Biochemist: The target is a bacterial cupin type-2 domain-containing protein.

Target sequence: MEVVRLWEEEGVTVPEPYHRHIKIVLAPDKRNVAEITFSHVAIYPHGKTDYHSHDRPELIIVTAGRGKSICDGREIQVEPDMALWAKAGEKHQMINECDEMMKLLTVFTPAYRAEDLLGGILEAARKDS

Starting minibinder: MSEVRQLLSDINMEIDVDFAKEALKGKKGAKKVKKELRKELKKLFKEYDKVAASGSKKEEKELLKKAKKLEKKIAREVKKLMR

Predicted complex (target, then binder):
Amino acid sequence: MEVVRLWEEEGVTVPEPYHRHIKIVLAPDKRNVAEITFSHVAIYPHGKTDYHSHDRPELIIVTAGRGKSICDGREIQVEPDMALWAKAGEKHQMINECDEMMKLLTVFTPAYRAEDLLGGILEAARKDS
Amino acid sequence: MSEVRQLLSDINMEIDVDFAKEALKGKKGAKKVKKELRKELKKLFKEYDKVAASGSKKEEKELLKKAKKLEKKIAREVKKLMR
């Protein structure tokens, strides 16, 4: 059994315009997990992700904060204890509309390598900066 | 989640955020200071494990004070590097 205390995990800061903190916790190149890529994401007050898609599905669980998800032009209000399933190729964006951190748990399957996932995230922020 | 564990978790994230700031890029000693602050934080996580096992509210209160002091120390160290 692999046990991770998320509060002790170090992470990476994604710069503006998509300022957030990301902990990639389980991945092929992180704790040798081949089946999924699991991350903890903290979006700062009134922050957002880019509007993007992946070539595989993503499970997104909201654990703190509230705001909205934009998916294919539709707005979906989100709050803690909601789960969102972004299909492969489905563009989506998470927006924190509150004065507290929005915290997400995210799972990709099949797994990305952590270095590849992070590289793409940072490149998106660089391009739009 | 207890107040002290939550504060330690927030401090862990703050170290990542503060040392990613553009103003600190290329500053001499920034990497070393970040590592030293992270070492101090890890000691507090270990102390948290002991306090959680004992259940002592007095020790929890003392650990909370240590966490707040570390947060202030981080702010001071970042200011020193930006000079």
């Amino acid at each position: 059994m692999e046990v991770v205390r998320l509060w002790e995990e170090e992470g990476v800061t994604v710069p503006e315009p998509y300022h957030r903190h990301i902990k990639i916790v389980l991945a092929p190149d992180k704790r040798n997990v081949a089946e999924i890529t699991f991350s903890h994401v903290a979006i700062y007050p009134h922050g957002k992700t880019d509007y993007h898609s992946h070539d595989r599905p993503e499970l997104i669980i909201v654990t703190a904060g509230r705001g909205k998800s934009i998916c294919d032009g539709r707005e979906i209000q989100v709050e803690p204890d909601m789960a969102l399933w972004a299909k492969a190729g489905e563009k989506h964006q998470m927006i924190n509309e509150c004065d507290e951190m929005m915290k997400l748990l995210t799972v990709f399957t099949p797994a990305y390598r952590a270095e590849d996932l992070l590289g793409g995230i940072l490149e998106a922020a660089r391009k739009d900066s | 989640m207890s107040e002290v564990r939550q504060l330690l978790s927030d401090i862990n994230m703050e170290i990542d955020v503060d040392f990613a700031k553009e103003a600190l890029k290329g500053k001499k000693g920034a990497k070393k200071v970040k590592k030293e602050l992270r070492k101090e934080l890890k000691k507090l996580f270990k102390e948290y494990d002991k306090v959680a096992a004992s259940g002592s509210k007095k020790e929890e209160k003392e650990l909370l004070k240590k966490a707040k002091k570390l947060e202030k120390k981080i702010a001071r160290e970042v200011k020193k590097l930006m000079r």

Structural biologist: All the structures and binding effects here are computed, not measured.

Biochemist: Judge the binder's Met13→Gln mutant: does binding to the target drop?

Structural biologist: Yes, it is predicted to drop. Met13, in the binder's first helix, rests against the target's His21 and Met101. With glutamine the model finds no reliable bound arrangement, so there are no new contacts to read. A polar amide is probably a poor substitute for a greasy side chain here. The starting design remains the running best.

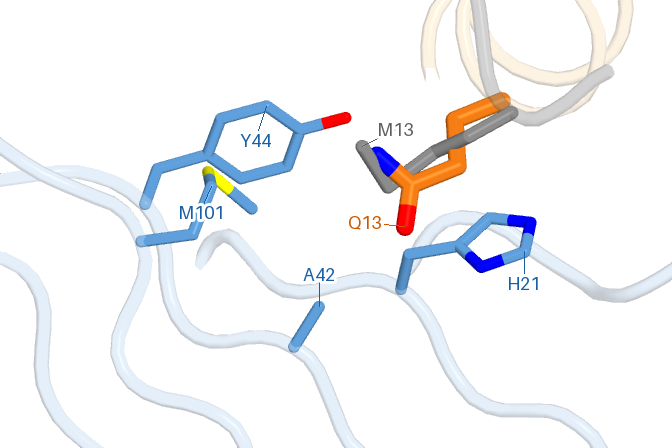
Met13→Gln near target His21, Ala42, Tyr44 and Met101, with the old side chain in gray, the new one in orange and target residues in blue. In every panel, a dashed line is a polar contact in that particular model; only those that persist from model to model count as bonds in the text.

Biochemist: How would you characterise the impact of Asn12→Asp on the bound state?

Structural biologist: The modelled bound state is destabilised. Asn12, also in the first helix, hydrogen-bonds to the backbone of the target's Glu8 and Glu9, whereas the aspartate mutant cannot be placed with confidence. Aspartate has nearly the same shape, but it lacks the amide's donor hydrogens and brings negative charge to an acidic stretch. Either could explain the loss.

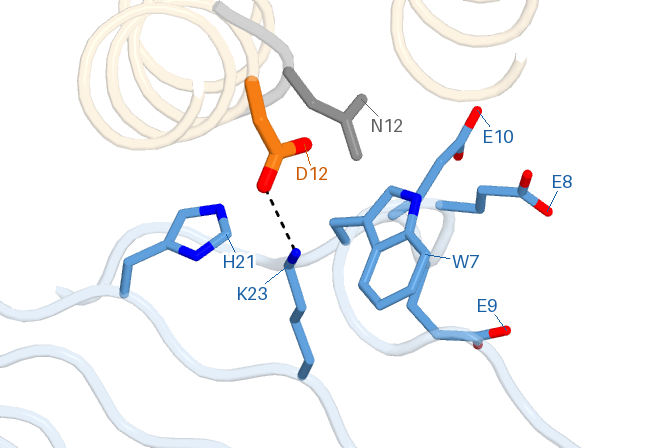
Asn12→Asp with target Trp7, Glu8, Glu9, Glu10, His21 and Lys23.

Biochemist: Should Ser9→Gly be considered a gain-of-binding mutant?

Structural biologist: Yes, it gains predicted binding and becomes the running best. Ser9 in the first helix lies against the target's Trp7, which glycine only grazes, and the binder's Met13 loses touch with target Met101. Those losses don't explain a gain. Removing the side chain may let the helix settle differently, but that is conjecture.

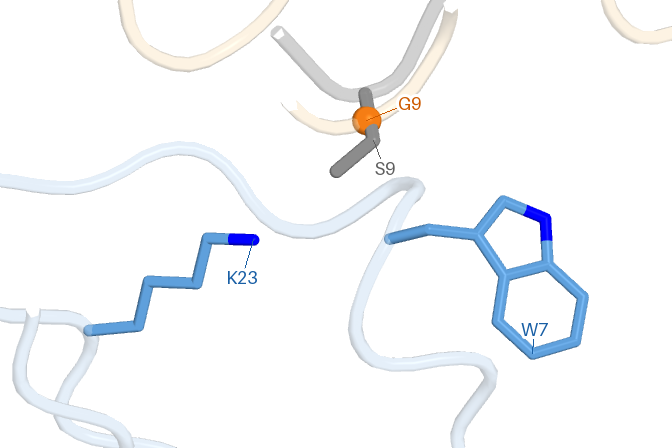
Ser9→Gly with target Trp7 and Lys23.

Biochemist: Is the Met13→Ile mutant a stronger binder than the running best?

Structural biologist: Yes, far stronger in the prediction, and it is carried forward alongside Gly9. In the Gly9 design, methionine touches the target's His21 and Ala42; isoleucine keeps His21 and trades Ala42 for Met101. My inference is that a branched, less flexible hydrophobic side chain fits this patch more snugly and gives up less freedom on binding.

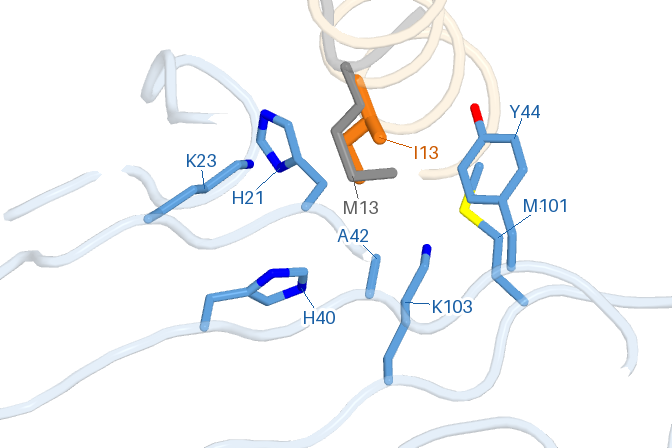
Met13→Ile with target His21, Lys23, His40, Ala42, Tyr44, Met101 and Lys103.

Biochemist: Is it true that Ile13→Ser would leave binding unaffected?

Structural biologist: No, computed binding falls sharply. Serine still meets the target's His21 but no longer reaches Met101. Both polar residues tried here, glutamine and serine, fare badly, which suggests that the patch needs nonpolar bulk. Ile13 stays.

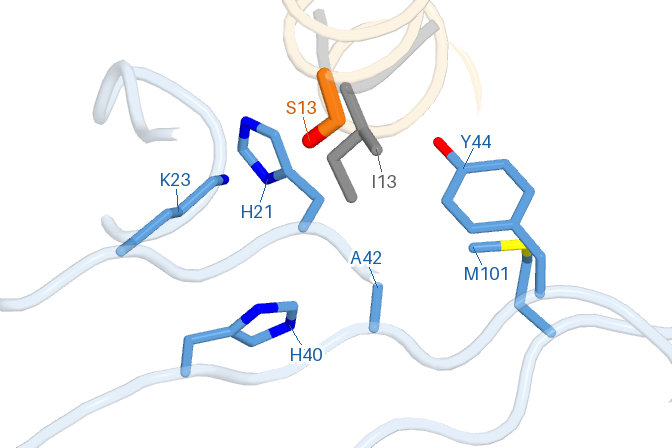
Ile13→Ser with target His21, Lys23, His40, Ala42, Tyr44 and Met101.

Biochemist: Does Arg83→Gln do anything to binding at all?

Structural biologist: Not really, it's predicted to be neutral. This is the binder's last residue, just past the third helix, and neither side chain makes a lasting contact with the target. Its charge seems to matter little, and the running best keeps arginine.

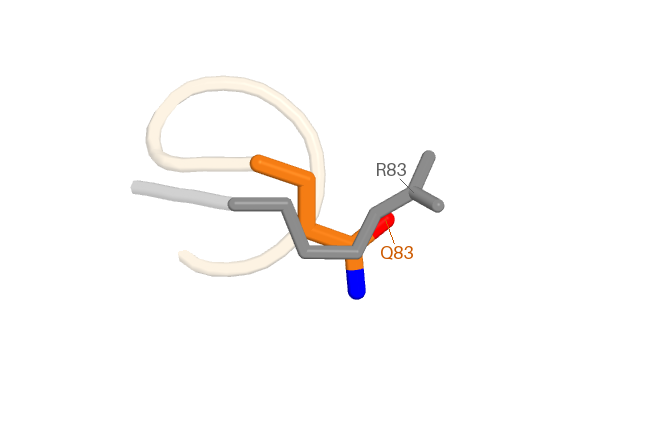
Arg83→Gln, with no target residue near enough to draw.

Biochemist: Take Ala75→Met: does binding drop?

Structural biologist: No, it holds steady in the model. Position 75 is in the binder's third helix, and even the much longer methionine finds no stable partner on the target. Extra hydrophobic surface apparently earns nothing there, so Ala75 is retained.

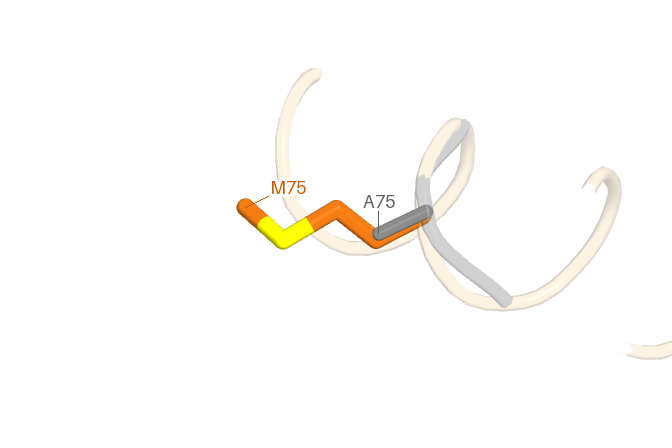
Ala75→Met, with no target residue within drawing range.

Biochemist: What does Asp16→Glu do to the bound state?

Structural biologist: It is predicted to be greatly destabilised. Asp16, in the first helix, lies against the target's His21 and hydrogen-bonds to it and to the Gly11 backbone, with a further backbone hydrogen bond to Thr13. Glutamate still touches His21 but loses all those bonds, while remaining near the like charge of target Glu10. The extra methylene probably pushes the carboxylate out of position. A new contact between binder Tyr48 and target Trp7 does not compensate, and Asp16 stays.

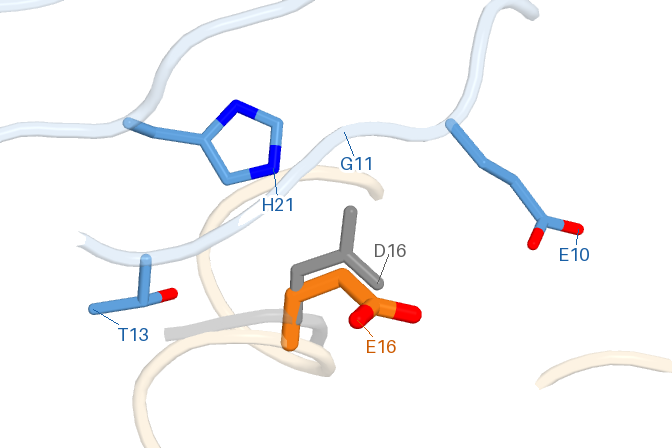
Asp16→Glu with target Glu10, Gly11, Thr13 and His21.

Biochemist: Does Glu62→Lys count as a gain-of-binding mutant?

Structural biologist: No, the predicted effect is neutral. The replacement reverses a charge in the binder's third helix, but neither residue engages the target in any steady way. It is presumably too remote to matter, and the running best is unchanged.

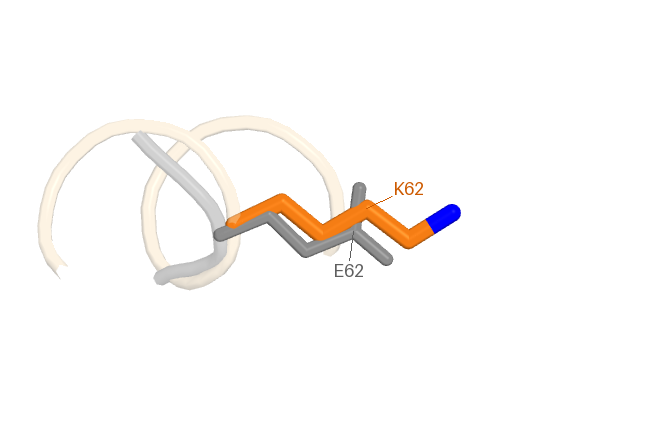
Glu62→Lys, with no target residue close enough to show.

Biochemist: Does the Asn12→Leu mutant bind more strongly than the running best?

Structural biologist: No, it is modelled as far weaker. In the running best, Asn12 hydrogen-bonds to the backbone of the target's Trp7, Glu8 and Glu9; leucine merely leans on Glu8. The binder's Asp16 also loses its bond to target Gly11, and its Arg38 no longer nestles against target Glu10, although its Val17 picks up target His19. Neither leucine nor aspartate can donate a side-chain hydrogen bond, so the amide looks like the essential feature. Asn12 is kept.

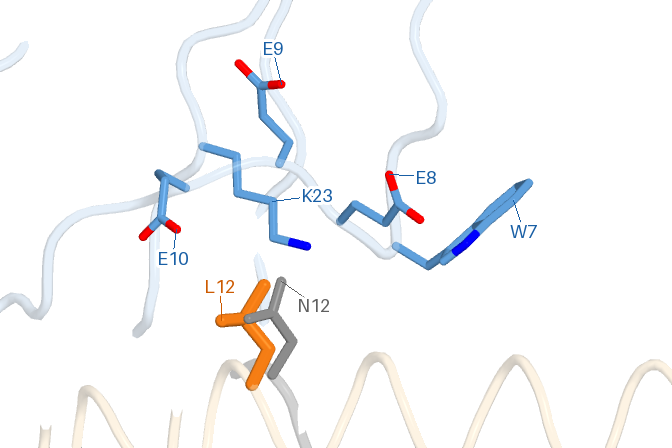
Asn12→Leu with target Trp7, Glu8, Glu9, Glu10 and Lys23.

Biochemist: Would Ile11→Val leave binding unaffected?

Structural biologist: No, predicted binding rises, and this mutant becomes the running best, carrying Gly9, Val11 and Ile13. Neither isoleucine nor valine at 11 has a persistent contact with the target, so the contacts offer no explanation. Since the position is in the first helix, trimming one carbon might alter how that helix sits against the rest of the binder.

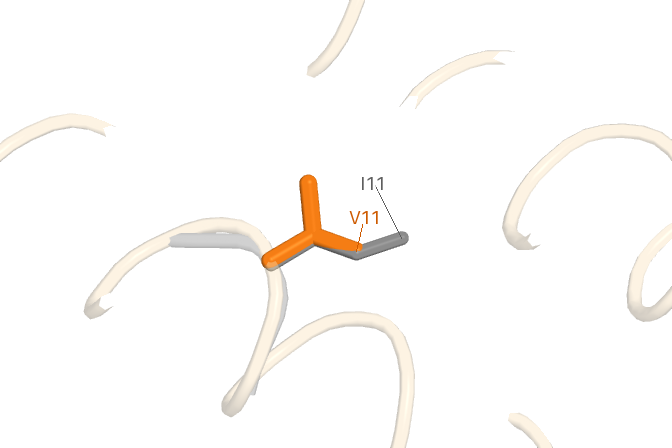
Ile11→Val, with no target residue near enough to appear.

Biochemist: Does Val17→His do anything to binding?

Structural biologist: Yes, it weakens it in the prediction. Val17, in the first helix, fits against the target's Thr13, His21 and Tyr44. Histidine keeps Tyr44, makes a backbone hydrogen bond to Thr13, and both touches and hydrogen-bonds to His19, while binder Ile13 gains contact with Tyr44. But the snug fit against Thr13 and His21 is gone, and it seems to be worth more than the new polar bonds. Val17 stays.

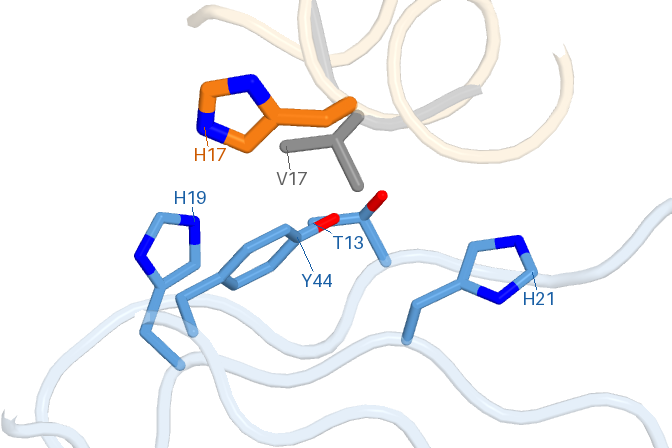
Val17→His with target Thr13, His19, His21 and Tyr44.

Biochemist: Judge Asp10→Phe: does binding drop?

Structural biologist: Yes, the computed drop is large. Asp10 in the first helix forms a salt bridge with the target's Lys103, and phenylalanine makes no steady contact in its place. The binder's Asn12 also loses its bond to the target's Glu8 backbone, and its Ile13 comes away from target Met101. The replacement appears to cost both a charge pair and the seating of nearby residues, so it is not kept.

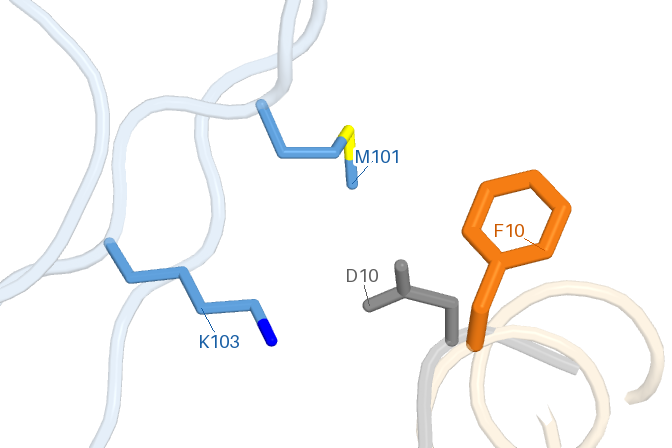
Asp10→Phe with target Met101 and Lys103.

Biochemist: How would you characterise the bound state with Asp10→Glu?

Structural biologist: It is predicted to be destabilised, though less severely than with phenylalanine. Glutamate preserves the salt bridge and adds close contact with the target's Met101 and Lys103, yet binder Asn12 again loses its bond to target Glu8. So charge alone is not enough: the shorter aspartate may reach Lys103 without disturbing Asn12. It remains in the running best.

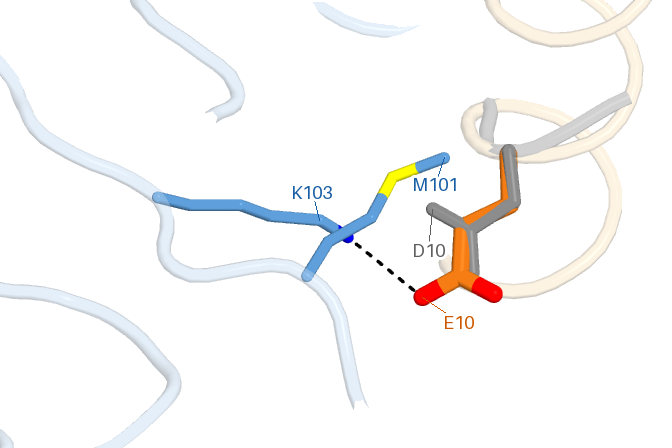
Asp10→Glu with target Met101 and Lys103.

Biochemist: Should Asp16→Asn be considered a gain-of-binding mutant?

Structural biologist: No, it loses a great deal of predicted binding. Asparagine removes the like-charge pairing with the target's Glu10, still touches His21 and hydrogen-bonds to Thr13, and binder Asp18 gains a bond to target Tyr44. However, the hydrogen bonds to His21 and the Gly11 backbone disappear. Having about the right size evidently does not suffice, and those bonds probably outweigh any repulsion from Glu10. Asp16 is retained.

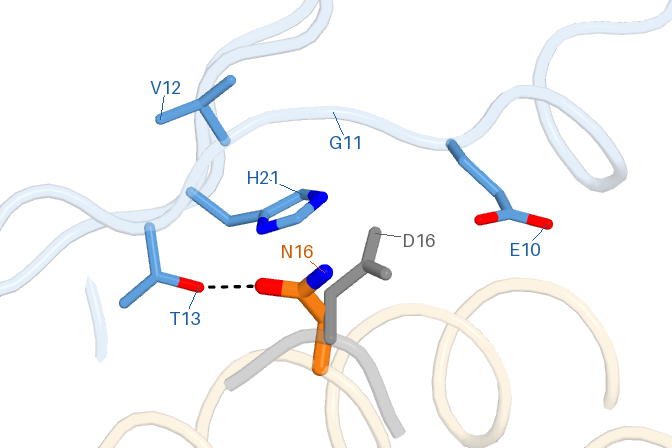
Asp16→Asn with target Glu10, Gly11, Val12, Thr13 and His21.

Biochemist: Is the Glu14→Leu mutant stronger than the running best?

Structural biologist: No, it is expected to be weaker. Glu14, in the first helix, only brushes the target's Tyr44 and Met101, while leucine makes firmer contact with Met101. That looks favourable, so the contacts don't account for the result. The running best keeps Glu14.

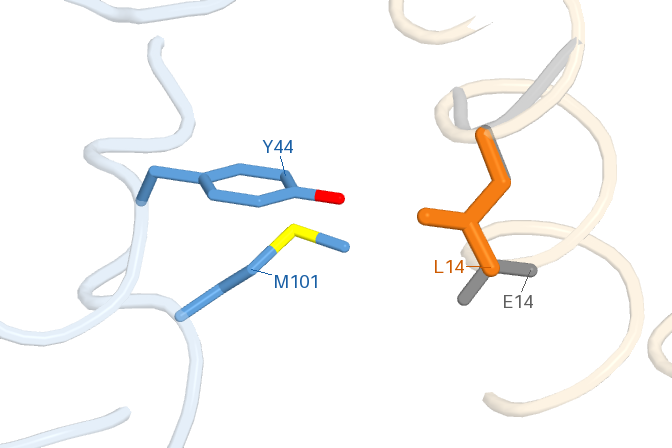
Glu14→Leu with target Tyr44 and Met101.

Biochemist: Is it true that Asp16→Lys would leave binding unaffected?

Structural biologist: No, modelled binding drops steeply, and the mutant is set aside. Lysine still hydrogen-bonds to the target's Gly11 backbone and touches His21, but no longer hydrogen-bonds to that histidine. The binder's Gln6 gains contact and a backbone hydrogen bond with target Lys103, and its Ile13 reaches Tyr44, but its Val17, Ala20 and Arg38 lose their close fit to target His21, Thr13 and Glu10, respectively. Glutamate, asparagine and lysine all lose the hydrogen bond to His21, making it the likeliest common cause.

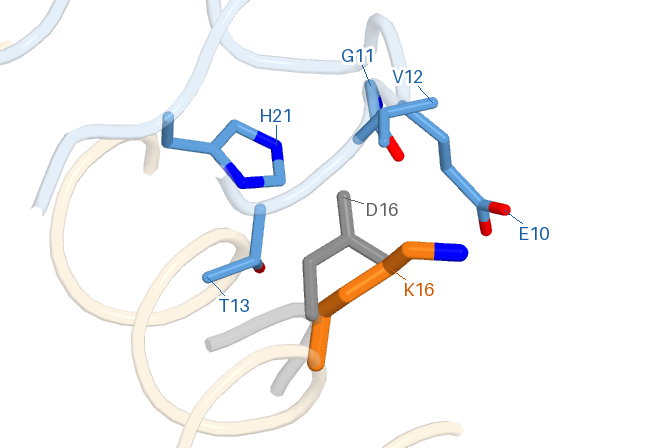
Asp16→Lys with target Glu10, Gly11, Val12, Thr13 and His21.

Biochemist: Which design is best overall?

Structural biologist: The one with Ser9→Gly + Ile11→Val + Met13→Ile. It is predicted to bind far better than the start, with a confidently modelled interface, and Met13→Ile gives the largest step.

Final sequence: MSEVRQLLGDVNIEIDVDFAKEALKGKKGAKKVKKELRKELKKLFKEYDKVAASGSKKEEKELLKKAKKLEKKIAREVKKLMR

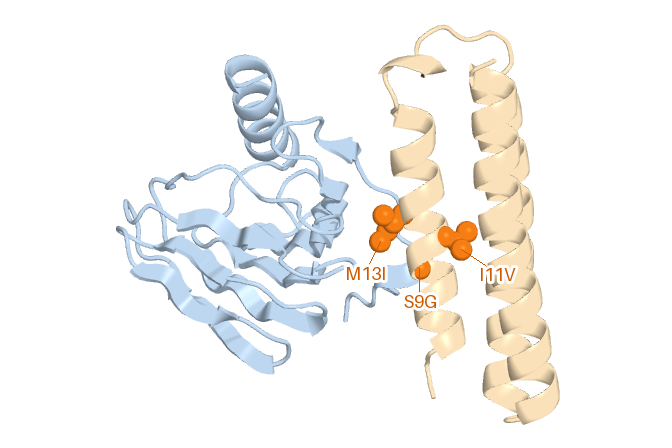
The final complex, with the target in pale blue, the binder in pale orange and the side chains that differ from the start as orange spheres.

Biochemist: So what does this target want from a binder?

Structural biologist: The predictions favour a first helix that combines compact hydrophobic residues with short, precisely placed polar ones. They prefer isoleucine at 13 against the target's His21 and Met101, and valine at 17 against Thr13, His21 and Tyr44. Around these, they favour asparagine at 12 for the backbone of target residues 7 to 9, aspartate at 16 for His21 and the Gly11 backbone, and aspartate at 10 for Lys103. Glycine at 9 and valine at 11 also help, for unclear reasons.

Other contacts are present but untested. The binder's Arg5 and Phe45 lie against target Trp7, with Phe45 also meeting Glu8, and its Ala20 touches target Thr13. Its Arg38 and Asp49 form salt bridges with target Glu10 and Arg5, respectively.

The predictions argue against polar residues at 13, histidine at 17, leucine at 14, and giving up the amide at 12 or either aspartate, even for a close chemical relative. The replacements at 62, 75 and 83, away from the interface, offer no computed benefit.